# Side-chain swaps in a nanobody against ribonuclease P protein component 4

The target is ribonuclease P protein component 4 from a Thorarchaeota archaeon.

Target sequence: MPTSGIRRDLMAKRTAPKAEMRKLAHERIEILWGQALSVATTRPELARRWMNIAKALGRRTRVKIPRHISRRLCKECGSVLIPGQTSRVRLRHNRSTHVSVTCLNCGAIRRFPVGQEP

Starting nanobody, numbered sequentially along the chain: QVQLVESGGGVVQPGRSLRLSCAASGSISIALYMGWYRQAPGKQRELVASIELGGNETNYADSVKGRFTISRDNSKNTMYLQMNSLKPEDTAVYYCYAVFGPEVPHYQGLFQIYWGQGTQVTVSS

Here is the predicted structure of the unmutated complex.
Amino acid sequence: MPTSGIRRDLMAKRTAPKAEMRKLAHERIEILWGQALSVATTRPELARRWMNIAKALGRRTRVKIPRHISRRLCKECGSVLIPGQTSRVRLRHNRSTHVSVTCLNCGAIRRFPVGQEP
Amino acid sequence: QVQLVESGGGVVQPGRSLRLSCAASGSISIALYMGWYRQAPGKQRELVASIELGGNETNYADSVKGRFTISRDNSKNTMYLQMNSLKPEDTAVYYCYAVFGPEVPHYQGLFQIYWGQGTQVTVSS
């Protein structure tokens, strides 16, 4: 994928405002997310590579990965988490009621509080 | 908004069977995790059984293992609890619950749990 070409164009335009550079980075991150999702279950290692590229782009441009993306990535290995396929979701009750999400690639576990009942 | 509707409760004699159903409506998302709690008068609510969306993982309270079977039909977003060999100590209000992921519009970026209103199961002679 020729993502480096777009990156060099941004850096070569030294007069470009930081807001424009960050906007382009946001757009690229969303494109990488779409590509990663399309292969998340069939080629999970490729999806992980795409998202590691997105994270590197975000670091270089000081752009955070959007929340709708980051909550679906393993914080340890960067795998795209697809419940029931690349991650395991369980409701746990041992100290308090919470949701645990286990990454099936690396075994990392995250715990989330349960939201308010409607 | 998500609604959970239980059905199948009733009054039965010891040793008989009942099948509870819990249908989730009002969401285009499929529940990631579903299960049943029960509460008898004067007791704390206890987990009975639960089932994960696609992981084939089920969990049962020790008191119901071998007698109760949980299953789900994701095409109908519905969960079932087959209760065999019912005992008087199974008498309780049975509540279904469902856990939805971050795509549920009511709770941005977090998991949301919904509860049904409950269905009475009474086992007595």
């Amino acid at each position: 994928m020729p993502t480096s070409g777009i990156r060099r164009d941004l850096m070569a335009k030294r007069t470009a405002p930081k807001a424009e550079m960050r906007k382009l980075a946001h757009e690229r991150i969303e494109i990488l997310w779409g590509q990663a999702l399309s292969v998340a279950t069939t080629r999970p290692e490729l999806a992980r590579r795409w998202m590691n590229i997105a994270k590197a782009l975000g670091r270089r441009t000081r752009v955070k990965i959007p929340r709708h993306i980051s909550r679906r990535l393993c914080k340890e290995c960067g795998s795209v988490l697809i419940p029931g396929q690349t991650s395991r979701v369980r409701l746990r009750h041992n100290r308090s009621t919470h949701v645990s999400v286990t990454c099936l690639n690396c075994g990392a576990i995250r715990r989330f509080p349960v939201g308010q009942e409607p | 908004q998500v609604q959970l509707v239980e059905s199948g409760g009733g009054v039965v004699q010891p040793g008989r069977s009942l099948r509870l159903s819990c249908a989730a409506s009002g969401s285009i998302s499929i529940a990631l995790y579903m299960g049943w709690y029960r509460q008898a008068p004067g007791k704390q609510r206890e987990l009975v059984a639960s089932i994960e969306l696609g992981g084939n993982e089920t969990n049962y309270a020790d008191s119901v293992k071998g007698r109760f079977t949980i299953s789900r039909d994701n095409s109908k977003n519905t969960m079932y609890l087959q209760m065999n060999s019912l005992k008087p100590e199974d008498t309780a209000v049975y509540y279904c619950y469902a856990v939805f992921g971050p795509e549920v519009p009511h709770y941005q970026g977090l998991f949301q749990i919904y509860w049904g209103q409950g269905t009475q199961v009474t086992v007595s002679s």

All structures and binding effects described here are computed predictions, not experimental measurements.

## Y97H/Y107H

The starting binder, our first reference, has no reliable placement on the target, so its residues have no known partners. This variant turns two CDR3 tyrosines into histidines. With Y97H/Y107H, predicted affinity will probably stay put. The smaller, more polar rings leave the placement unresolved.

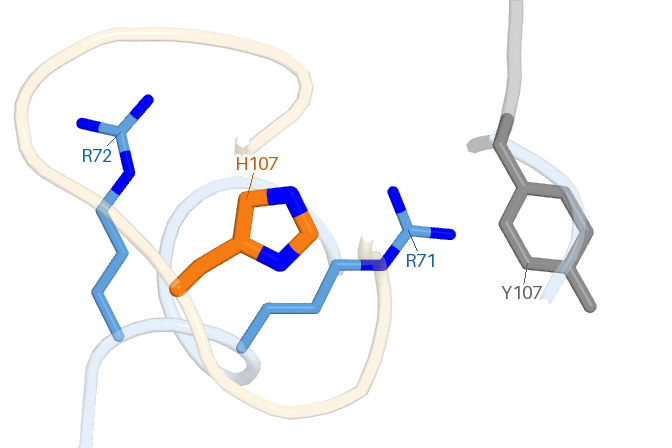
Y107H near target Arg71 and Arg72, with the old binder laid onto the new pose, the old side chain gray, the new one orange and target residues blue. In every panel, a dashed line is a polar contact in that particular model; the text goes by what most predictions agree on, which may be fewer bonds.

## P102Y

This swap trades the rigid Pro102 of CDR3 for a large aromatic residue. The P102Y variant is predicted to bind about as well as the reference. No dependable contacts emerge, and the swap is dropped.

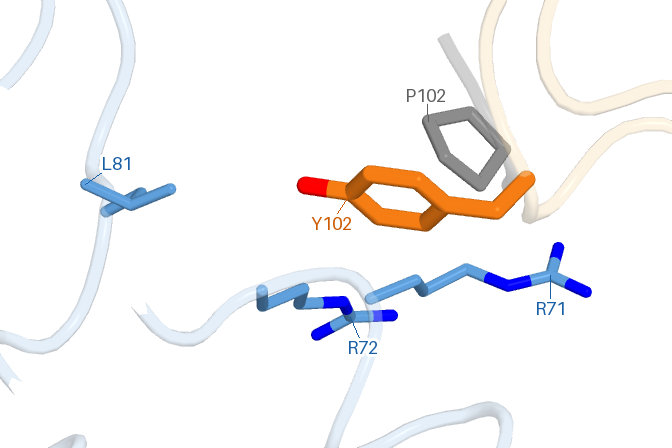
P102Y with target Arg71, Arg72 and Leu81.

## L32I

In CDR1, Leu32 becomes its isomer, which branches closer to the backbone. After L32I, the binder is expected to hold on about as tightly as the reference does. Its position remains uncertain, and Leu32 stays.

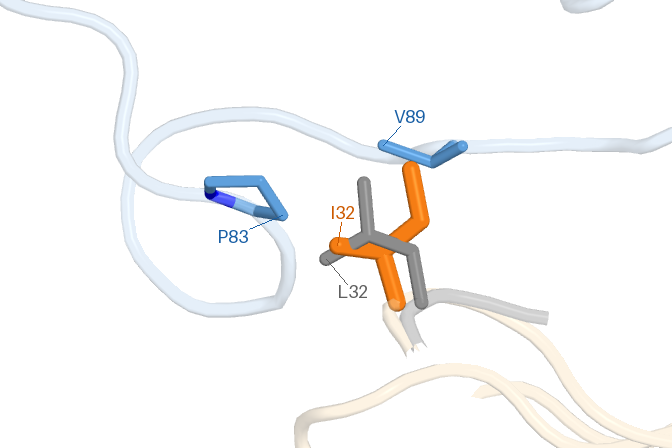
L32I with target Pro83 and Val89.

## Y97F/Q112H

In CDR3, Tyr97 loses its hydroxyl and Gln112 becomes histidine. With Y97F/Q112H applied, modelled binding is essentially maintained. Phe97 rests against target Leu91 and His112 grazes target Gly115, but these contacts bring no clear advantage, so neither swap is kept.

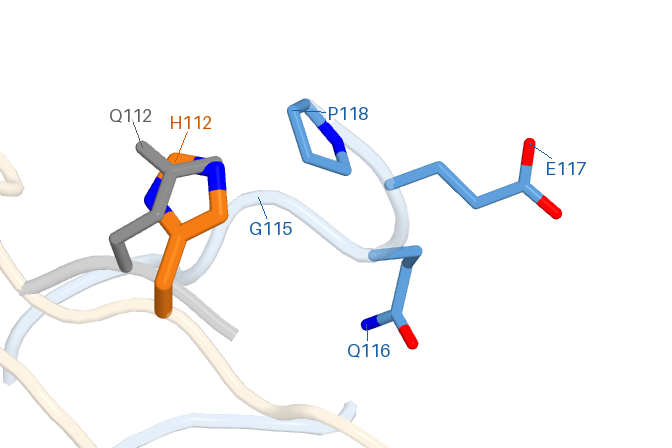
Q112H beside the target stretch from Gly115 to Pro118.

## Y114A

Tyr114, at the end of CDR3, is cut back to a methyl group. Relative to the reference, Y114A does not appreciably alter the predicted association. With neither binder reliably placed, this says little about the ring's role, and the reference stands.

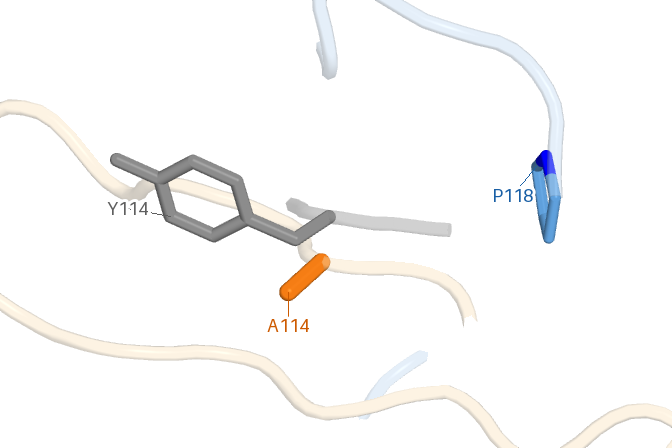
Y114A with target Pro118.

## G54N/F111D

The flexible Gly54 of CDR2 becomes asparagine, and Phe111 of CDR3 becomes aspartate. It would seem that G54N/F111D leaves computed affinity lower. The placement is still unsettled, so contacts cannot show which swap is responsible. Both are dropped.

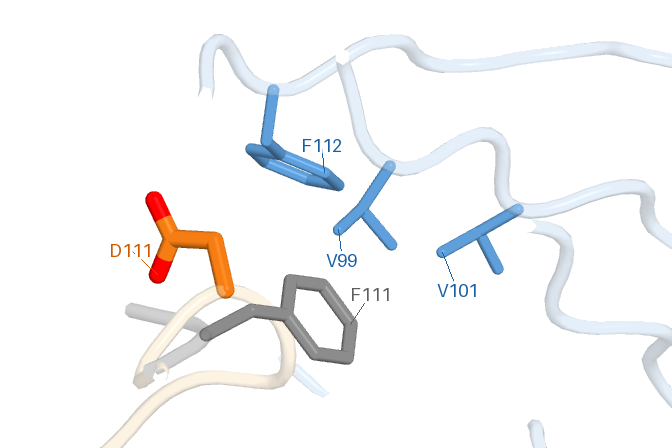
F111D with target Val99, Val101 and Phe112.

## Y107H/G109A

Histidine again replaces Tyr107, while Gly109, also in CDR3, gains a methyl group. Under Y107H/G109A, affinity is expected to remain about level. His107 only skims target Arg71, and Ala109 brushes target Val114 and Gly115. Such glancing contacts probably bury little surface, and the reference is unchanged.

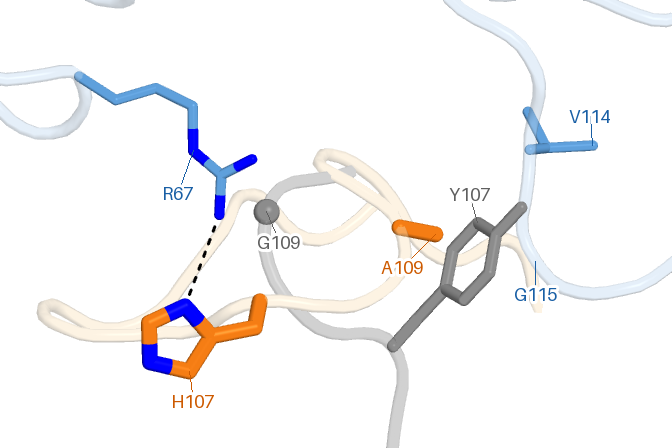
Y107H/G109A with target Arg67, Val114 and Gly115, the old binder laid onto the new pose.

## F111D

Here the binder's Phe111 becomes aspartate on its own. The F111D variant is predicted to bind worse and is set aside. This swap therefore needs no help from G54N to do harm. There is no trustworthy pose to explain why, though a small charged group would be a poor substitute wherever a hydrophobic ring is buried.

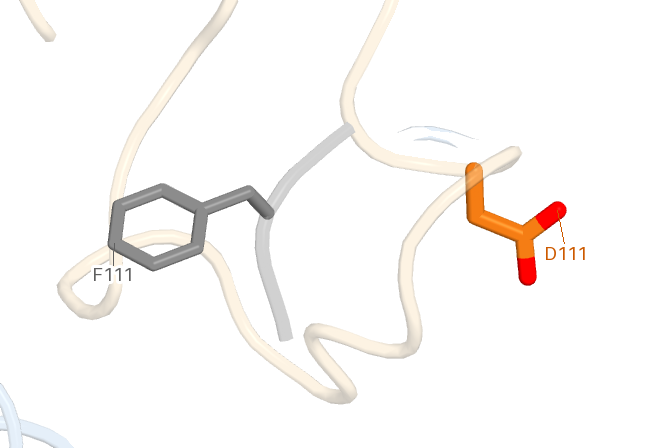
F111D with the old binder laid onto the new pose and no target residue close enough to draw.

## Q112Y

Gln112 of CDR3, still without an established partner, becomes tyrosine. After Q112Y, the modelled binder holds the target more tightly, and this variant becomes the reference.

Tyr112 lies against target Gly115. Glycine has no side chain, so a broad ring can settle close to its backbone. Tyrosine may cover this spot more fully than histidine, which only grazed it in Y97F/Q112H.

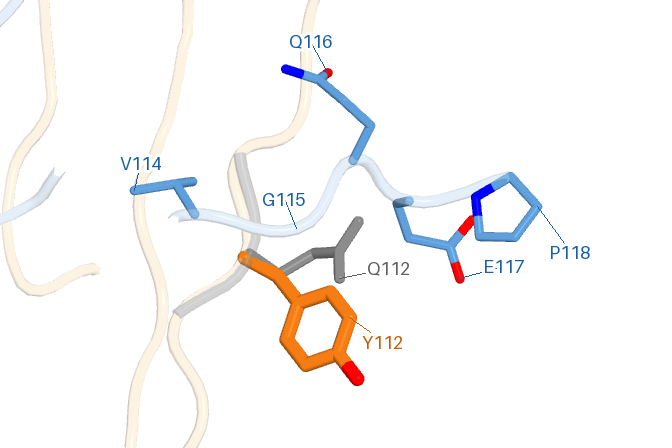
Q112Y beside the target stretch from Val114 to Pro118.

## Y33K

In the new reference, Tyr33 of CDR1 lies across Val89, Arg90 and Leu91 on a target strand. With Y33K applied, predicted binding is greatly reduced. The binder loses its reliable placement, and the swap is rejected. Lysine lacks the ring's flat surface and probably brings an unwelcome positive charge near target Arg90.

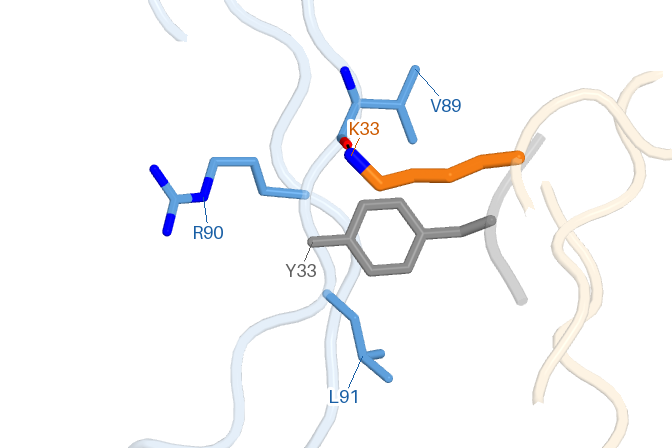
Y33K with target Val89, Arg90 and Leu91.

## E57L

Glu57 of CDR2 nestles against target Arg88 and Arg90, forming salt bridges with them. Relative to the reference, E57L weakens the computed association. The pose again becomes uncertain, plausibly because leucine offers the arginines no countercharge. Glu57 stays.

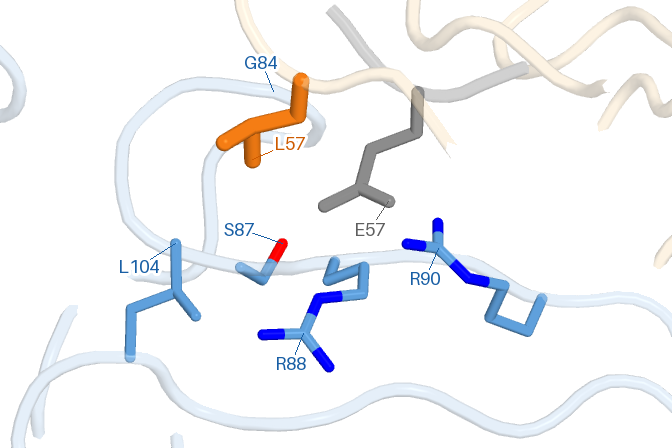
E57L with nearby target residues, including Arg88 and Arg90.

## L32V/V99L

The binder's Leu32 in CDR1 touches target Pro83, and its Val99 in CDR3 touches target Leu91. It would seem that L32V/V99L leaves predicted affinity much higher. Both swaps join Q112Y in the reference.

The shorter Val32 keeps hold of target Pro83, while the longer Leu99 now meets the target's own Val99. Elsewhere, binder Pro102 gains contact with target Pro83, and binder Gln108 with target His68. Redistributing hydrophobic bulk may seat the loops better, but neither swap can be credited alone.

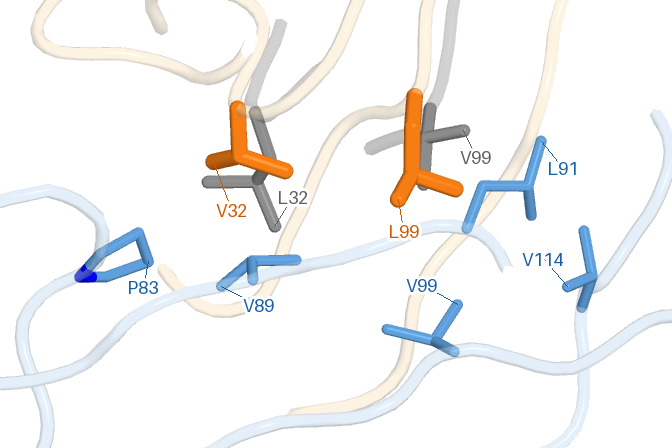
L32V/V99L with target Pro83, Val89, Leu91, Val99 and Val114.

## E57D/G109N

The binder's Glu57 now presses against target Arg90 in a salt bridge, while its Gly109 lightly brushes target His68, Arg71, Arg72 and Phe112. With E57D/G109N, predicted affinity will probably fall sharply, so the pair is discarded.

Asp57 retains the bridge but leans on target Arg88, and Asn109 meets target Gly115. Binder Glu52 and Leu110 gain contacts, while Gln108 leaves target His68. Either the shorter acid or the bulk replacing glycine could be unsettling the fit.

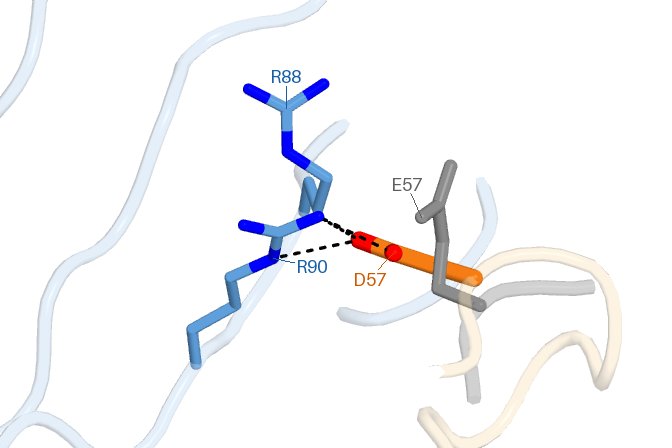
E57D with target Arg88 and Arg90.

## F111L

The binder's Phe111 sits against target Val99, Val101 and Phe112, and its backbone hydrogen-bonds to that of target Gly115. The F111L variant is predicted to bind far worse and is not kept.

Leu111 retains only target Phe112, and the pose shifts. Binder Pro102 leaves target Pro83, Gln108 loses its hydrogen bond to target Arg71, and Ile113 loses its backbone pairing with target Gly115. Considered alongside F111D, this suggests the site needs a ring's size and shape as well as hydrophobicity.

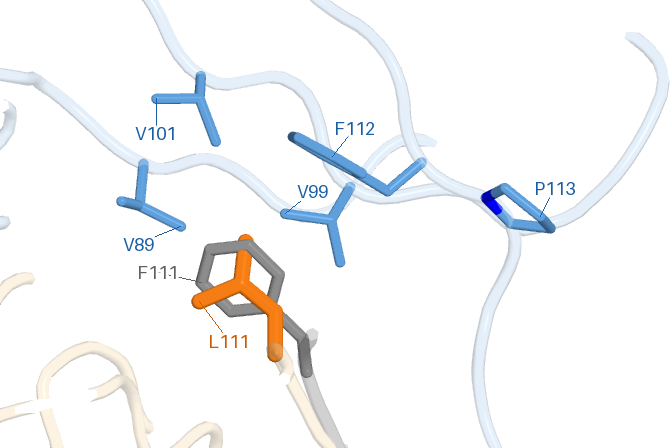
F111L with target Val89, Val99, Val101, Phe112 and Pro113.

## E103R/Y114I

In CDR3, Glu103 just reaches target Arg72 and Pro83, while Tyr114 rests on target Glu117. After E103R/Y114I, the binder is expected to hold on far more loosely, and both swaps are dropped.

Arg103 finds no lasting partner, whereas Ile114 keeps target Glu117. Despite some new contacts, binder Tyr33 slips off target Arg90 and Leu91, and Pro102 off target Pro83. Repulsion from target Arg72 is a plausible cause, but the lost ring may also matter.

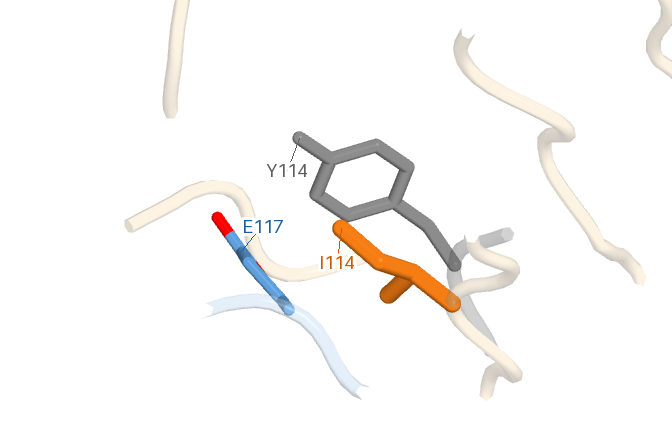
Y114I with target Glu117.

## Y33I

The reference's Tyr33 covers target Arg90 and Leu91. With Y33I applied, modelled binding is strongly reduced, so tyrosine stays. Ile33 touches target Val89 and Arg90 but misses Leu91, and binder Val32 also meets target Val89. Since lysine and isoleucine both fare poorly, the long, flat tyrosine side chain is probably what suits this strand.

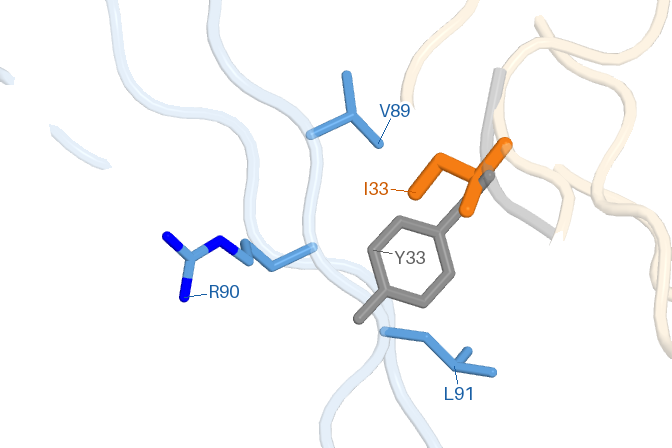
Y33I with target Val89, Arg90 and Leu91.

## E57D/L110F

The binder's Glu57 pairs with target Arg90, and its Leu110 in CDR3 lies against target Arg71. Relative to the reference, E57D/L110F greatly weakens the predicted association and is rejected.

Asp57 keeps the salt bridge but loses its snug fit, and Phe110 adds target Pro113. Binder Pro102 leaves target Pro83, and Gln108 lets go of target His68 and Arg71. In both E57D variants, binder Glu52 gains contact with target Arg88 and Val89, hinting that the shorter acid repositions CDR2. Neither variant tests it alone, however.

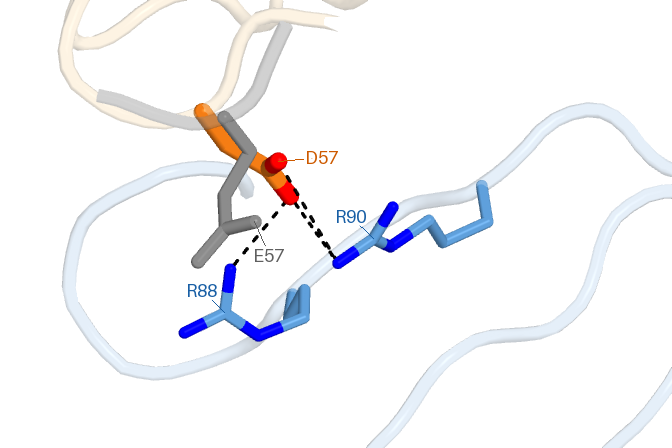
E57D with target Arg88 and Arg90.

## The resulting design

The best design carries L32V/V99L/Q112Y. It has a confidently modelled interface and is predicted to bind far better than the starting nanobody.

Final sequence: QVQLVESGGGVVQPGRSLRLSCAASGSISIAVYMGWYRQAPGKQRELVASIELGGNETNYADSVKGRFTISRDNSKNTMYLQMNSLKPEDTAVYYCYALFGPEVPHYQGLFYIYWGQGTQVTVSS

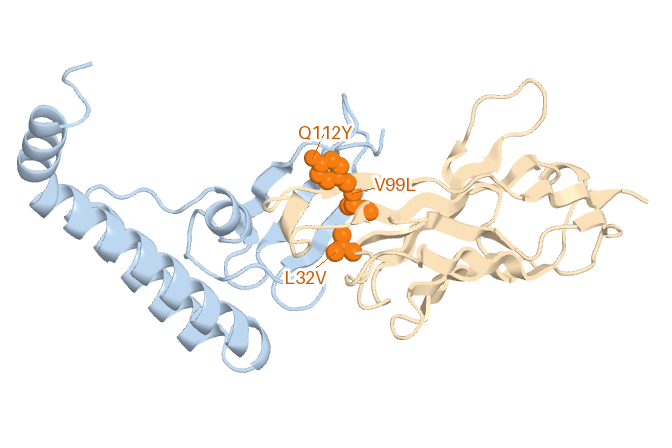
The whole final complex, with the target pale blue, the binder pale orange and side chains that differ from the start as orange spheres.

## What this target wants

The predictions favor aromatic side chains at three binder positions: Phe111 against target Val99, Val101 and Phe112, Tyr33 across target Arg90 and Leu91, and Tyr112 over target Gly115. They also favor an acid at binder position 57 to pair with target Arg90, with glutamate the best-supported choice. As a pair, binder Val32 and Leu99 suit the hydrophobic spots at target Pro83 and Val99.

Around this core, the backbones of binder Phe111 and Ile113 hydrogen-bond to target Gly115. Binder Pro102 and Gln108 reach target Pro83 and the helix bearing His68, Arg71 and Arg72, and predicted losses often accompany their detachment. Binder Leu53 covers target Pro83 and Gly84, and framework Tyr37 hydrogen-bonds to target His93, though neither is varied here.

The predictions argue against replacing the binder's rings at 33 and 111 with aliphatic or charged residues, or its acid at 57 with a hydrophobe. More tentatively, since these swaps come only in pairs, they discourage a shorter acid at 57, added bulk at 109 or 110, a positive charge at 103 and isoleucine at 114.